Student: The target is a galectin from Moschus: MDSLPNPYQQSVSLTVGYMVKIKANIQCPCGKNPEFVVDFCTGIEKGCNIAFHFRVYTNNVVVMNSFQEGGWQEEKKVFSVPFMPGQPFELRFLVLENEYQVFVDNKPTYLFAHRLPSQSVKMLEVRGDIVLTSVDTL

The starting binder is a nanobody: QVQLVESGGGLVQAGGSLRLSCAASGFTDPILFMAWYRQAPGKEREWVAAIIVELNSKKYADSVKGRFTISRDNAKNTVYLQMNSLKPEDTAVYYCYVISDDQYWGQGTQVTVSA

Tutor: Every structure and binding outcome here is a prediction from a modelled interface, not a measurement.

Student: In the binder, CDR1's F33 rests against target L94 and L96, and CDR3's Q103 against target L138. After F33Y/Q103K, how well does it bind?

Tutor: Much better, by prediction, so this becomes the parent sequence. Both positions keep their contacts, and Y33 also reaches target G17. The added hydroxyl may extend the ring's fit, but neither change can be credited alone.

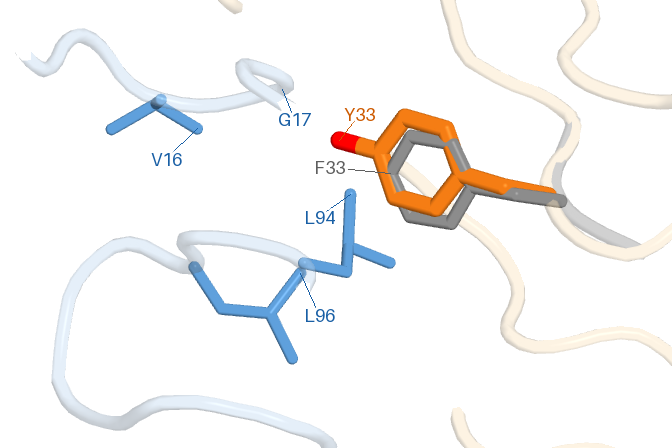
F33Y, with the old side chain gray, the new one orange, and target V16, G17, L94 and L96 blue. These views use one predicted model apiece and draw its polar contacts as dashes; the description keeps to bonds found in a majority of the models.

Student: Binder Y97 in CDR3 hydrogen-bonds to the target's G17 backbone. Does Y97S enhance affinity over the parent sequence?

Tutor: Yes, predicted affinity is enhanced, and Y97S joins the parent sequence. S97 makes no lasting target contact and binder Y33 leaves target L96, but binder K103 now bonds to the G17 backbone. Removing the ring may give the lysine room.

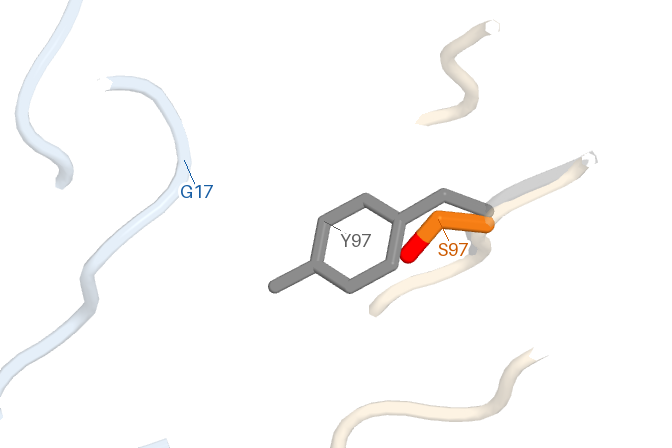
Y97S beside target G17.

Student: In the binder's CDR3, D102 grazes target L138, while K103 lies against it and hydrogen-bonds to the target's G17 and L138 backbones. Imagine D102L/K103S: how would affinity compare?

Tutor: Predicted affinity is far lower. L102 only brushes target K21, and S103 still touches L138 but makes neither bond. Serine is probably too short, though losing the aspartate may also matter.

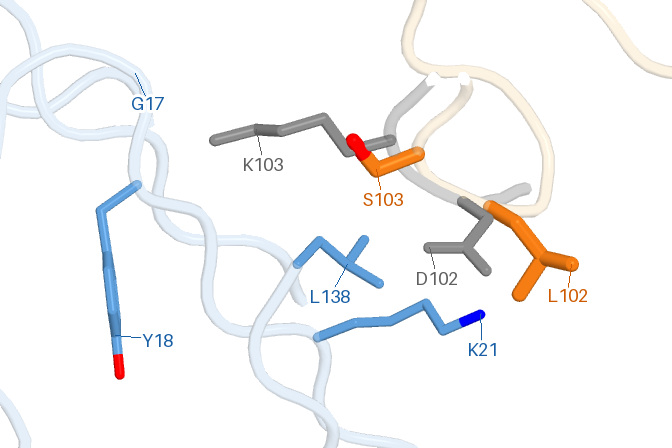
D102L/K103S with target G17, Y18, K21 and L138.

Student: Binder Y33 sits against target G17 and L94. Does Y33M tend to improve or spoil binding?

Tutor: It tends to spoil predicted binding. M33 keeps L94 but loses G17, and binder K59 replaces binder I52 against target L96. A flexible chain probably fills this patch less well than tyrosine's flat ring.

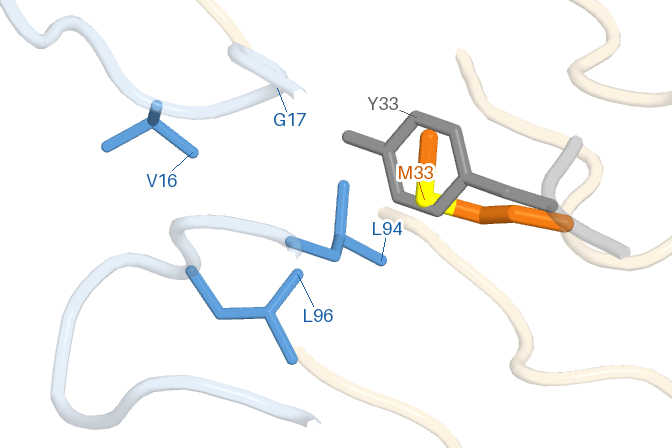
Y33M with target G17, L94 and L96.

Student: Binder I99 in CDR3 contacts target M19, and binder D102 skims target L138. How well does I99V/D102Y bind?

Tutor: Much less well, the model suggests. Both positions keep those contacts, but binder Y33 loses target G17, and the binder's framework Y37 loses its hydrogen bond to the target's V16 backbone. The smaller valine may let this region settle differently, though Y102 could contribute.

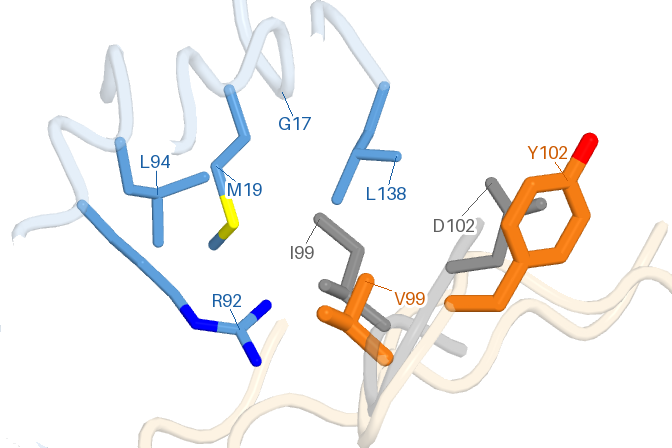
I99V/D102Y with target G17, M19 and L138.

Student: Binder L55 in CDR2 leans on target P108. Does L55Y show enhanced affinity?

Tutor: No, computed affinity is diminished. Y55 still meets P108, so the contacts don't explain the drop.

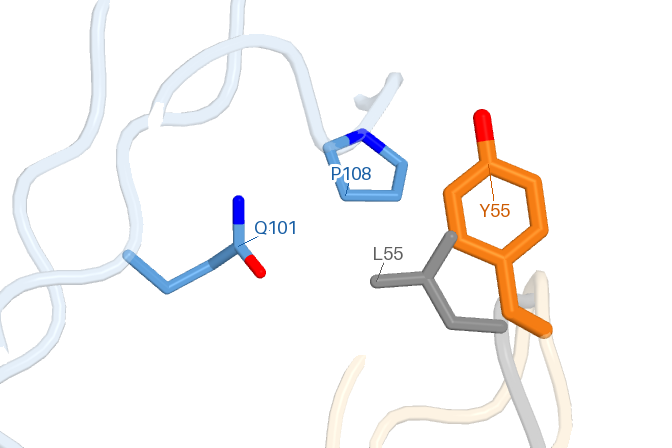
L55Y beside target Q101 and P108.

Student: Binder K58 in CDR2 has no stable target partner, while binder I99 meets target M19. How would K58A/I99V compare with the parent sequence?

Tutor: Its expected affinity is lower. A58 stays uninvolved and V99 keeps M19, but binder Y33, Y37 and W47 lose their links to target G17, V16 and E97, respectively. The first two losses recur in both valine variants, which points toward I99V without isolating it.

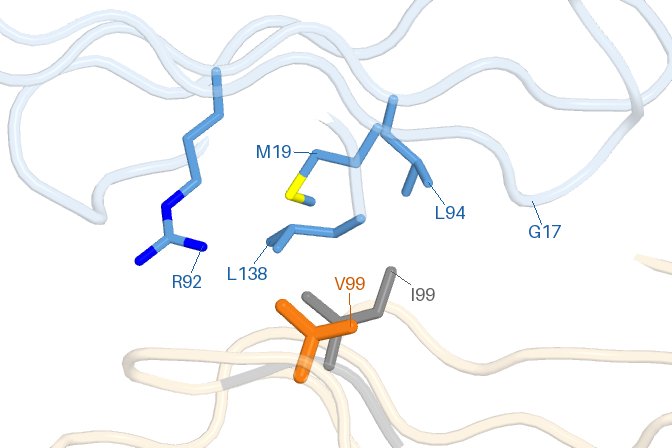
I99V with target G17, M19, R92 and L94.

Student: Binder Y33 touches target G17 and L94, and binder K59 in CDR2 forms a salt bridge with target E99. Does Y33L/K59L improve or spoil binding?

Tutor: It is predicted to spoil it badly. L33 retains only L94, while L59 gives up the salt bridge and lies against target L96. Binder I52 shifts from there to target Q101. The new packing probably cannot repay losing both ring and charge pair.

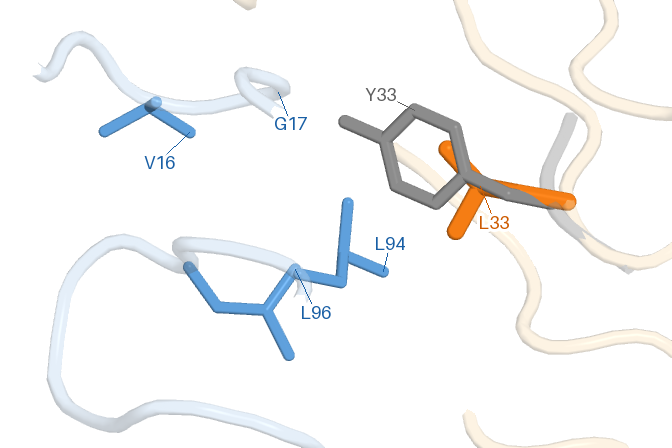
Y33L with target V16, G17, L94 and L96.

Student: Binder L32 in CDR1 nestles against target R92, F103 and N106, and the binder's own K103 bonds to target G17 and L138. After L32D/K103I, how well does it bind?

Tutor: Far less well, by prediction. The model finds no reliable placement, so the new contacts are unknown. Aspartate may be costly to bury beside an aromatic ring, and isoleucine's side chain cannot donate lysine's hydrogen bonds.

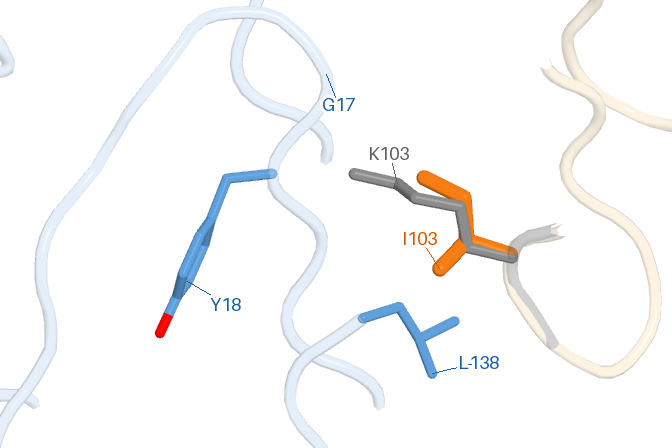
K103I laid onto the parent sequence's pose, with target G17, Y18 and L138.

Student: Binder L32 contacts target R92, F103 and N106, and binder L55 contacts target P108. Does L32T/L55M enhance affinity?

Tutor: No, modelled affinity is sharply diminished. T32 hydrogen-bonds to R92 and touches F103 but loses N106. M55 keeps P108, and binder I52 gains target L94. Threonine may cover too little of leucine's patch, although methionine could share the blame.

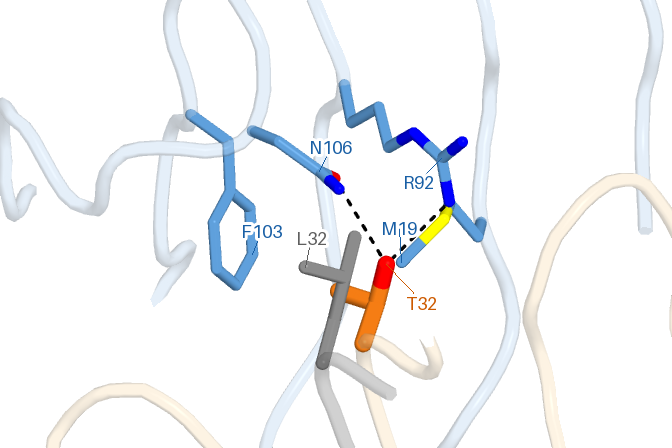
L32T with target M19, R92, F103 and N106.

Student: Imagine L32Q/K103T, replacing the binder's leucine against target R92, F103 and N106, and its lysine bonded to target G17 and L138. How would affinity compare?

Tutor: It is predicted to be far lower, with a binding geometry too uncertain to read contacts from. Glutamine may be too polar for leucine's place, and threonine too short for lysine's.

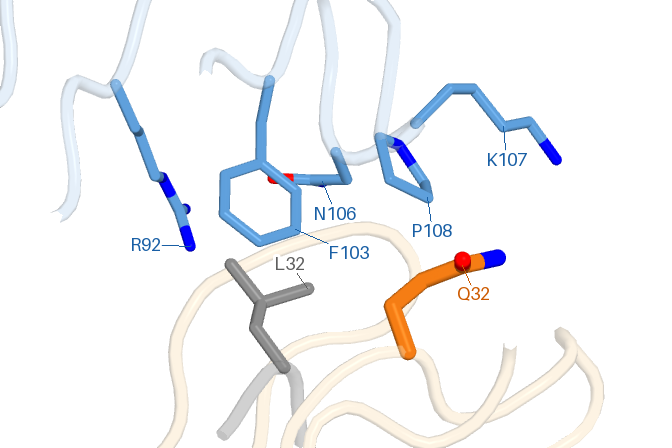
L32Q with target R92, F103 and N106.

Student: Take binder L32 again, on target R92, F103 and N106, with binder L55 on target P108. Does L32F/L55Y tend to help or harm binding?

Tutor: It harms predicted binding greatly. Both rings keep the leucines' partners, and binder Y33 gains target L96, so the contacts offer no clear cause. L55Y is already unfavorable alone, and the bulkier F32 may add strain.

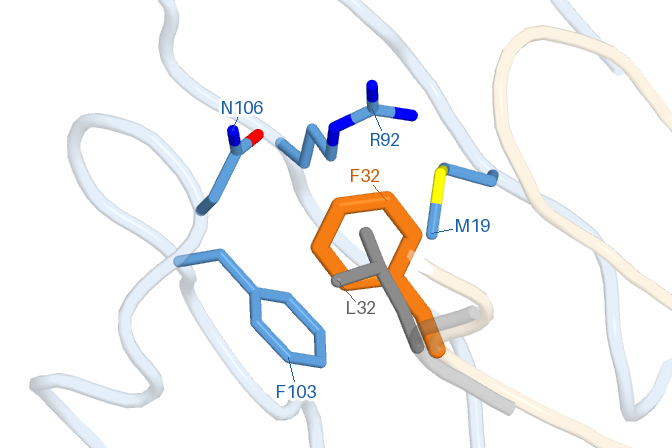
L32F with target M19, R92, F103 and N106.

Student: In CDR3, binder S100 makes a backbone hydrogen bond with target R92, and binder D102 just reaches target L138. How well does S100W/D102W bind?

Tutor: Much less well, according to the prediction, and no trustworthy arrangement emerges. Two large rings may crowd the loop or alter its shape.

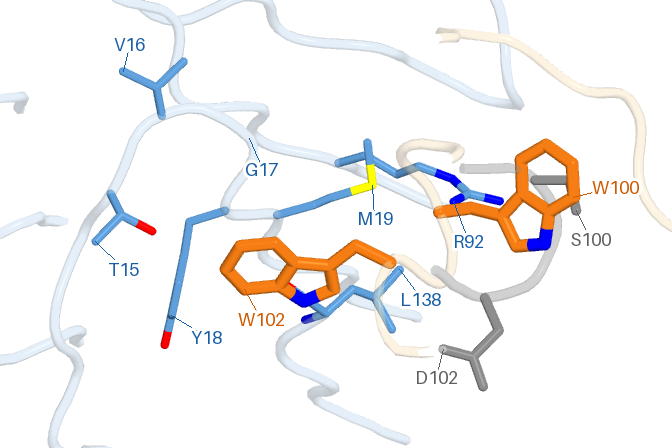
S100W/D102W laid onto the parent sequence's pose, with target M19, R92 and L138.

Student: Binder I99 rests on target M19. Does I99Y show enhanced affinity over the parent sequence?

Tutor: No, computed affinity is greatly diminished. Y99 keeps M19 and adds target L138, but the binder's CDR2 contacts shift, and its Y33 and Y37 lose target G17 and V16. The valine variants share those losses, suggesting that isoleucine's particular shape helps seat the surrounding residues.

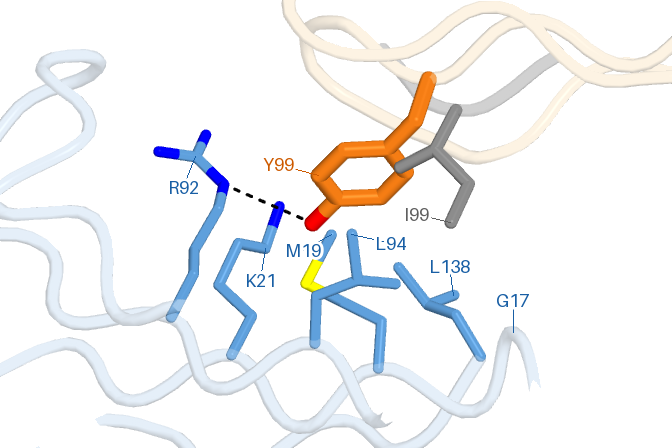
I99Y with target G17, M19 and L138.

Student: Binder P30 in CDR1 brushes target N106, and binder L55 lies on target P108. How would P30L/L55S compare?

Tutor: Its predicted affinity is lower. L30 still only brushes N106, and S55 scarcely reaches P108. Binder I52 moves onto P108, leaving target L96 to binder K59. Serine probably offers too little nonpolar surface, and losing proline may loosen CDR1.

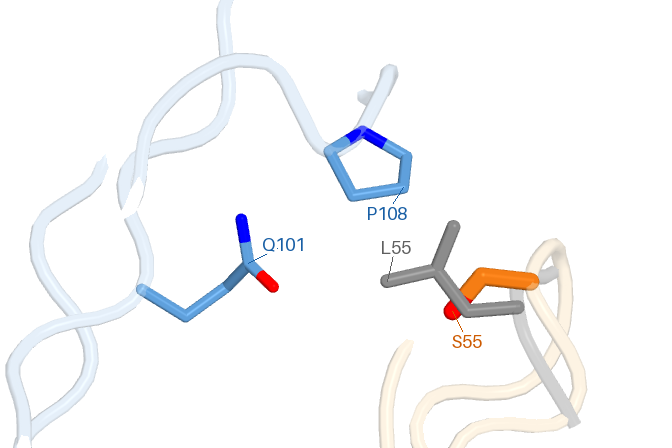
L55S beside target Q101 and P108.

Student: Binder L32 meets target R92, F103 and N106, while binder E54 in CDR2 touches target P108. Does L32H/E54Q improve or spoil binding?

Tutor: It tends to spoil modelled binding. Those contacts persist, H32 adds hydrogen bonds to R92 and N106, Q54 bonds to the N106 backbone, and binder Y33 gains target L96. The extra bonds may not repay the cost of stripping water from polar groups.

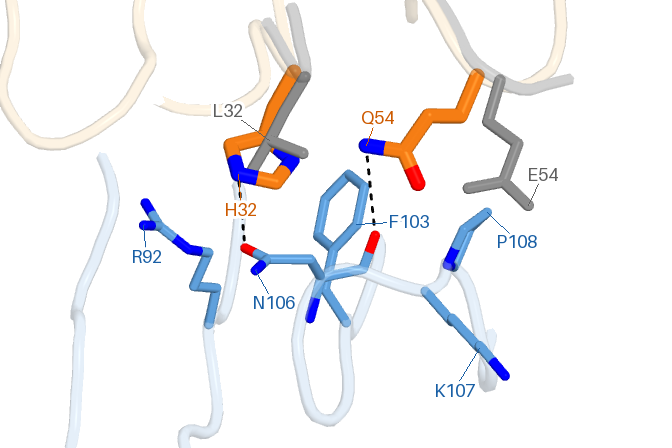
L32H/E54Q with target R92, F103, N106 and P108.

Student: Which design comes out best overall?

Tutor: The one carrying F33Y/Y97S/Q103K, which has a confidently modelled interface and is predicted to bind far better than the start: QVQLVESGGGLVQAGGSLRLSCAASGFTDPILYMAWYRQAPGKEREWVAAIIVELNSKKYADSVKGRFTISRDNAKNTVYLQMNSLKPEDTAVYYCSVISDDKYWGQGTQVTVSA

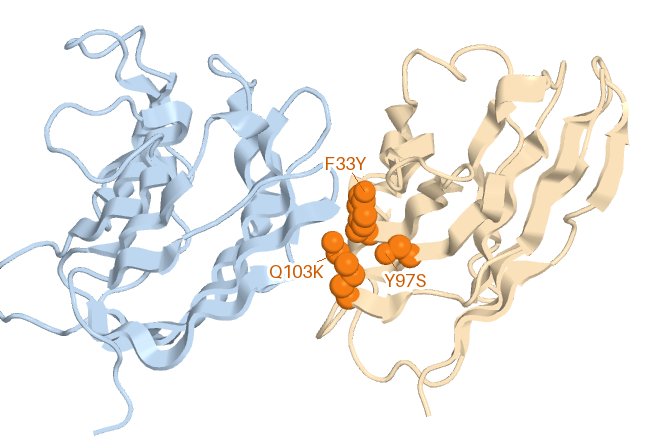
The whole final complex, with the target pale blue, the binder pale orange and the changed side chains as orange spheres.

Student: What does this target want from a binder?

Tutor: The predictions favor closely fitted side chains across its strands: binder L32 against target R92, F103 and N106, binder Y33 against target G17 and L94, binder L55 on target P108, and binder I99 on target M19. They also favor a long hydrogen-bond donor, lysine, at binder position 103, reaching the target's G17 and L138 backbones, together with a small serine at binder position 97.

The favored design also keeps the salt bridge from binder K59 to target E99, and hydrogen bonds from binder Y37, S100 and D101 to target V16, R92 and K21, respectively.

The predictions argue against methionine at binder position 33 and tyrosine at 55 or 99. Less certainly, because the changes come in pairs, they disfavor polar or aromatic residues at binder position 32, valine at 99, bulky residues at 100 and 102, and replacing the lysines at 59 and 103. Here, fit appears to matter more than extra contacts.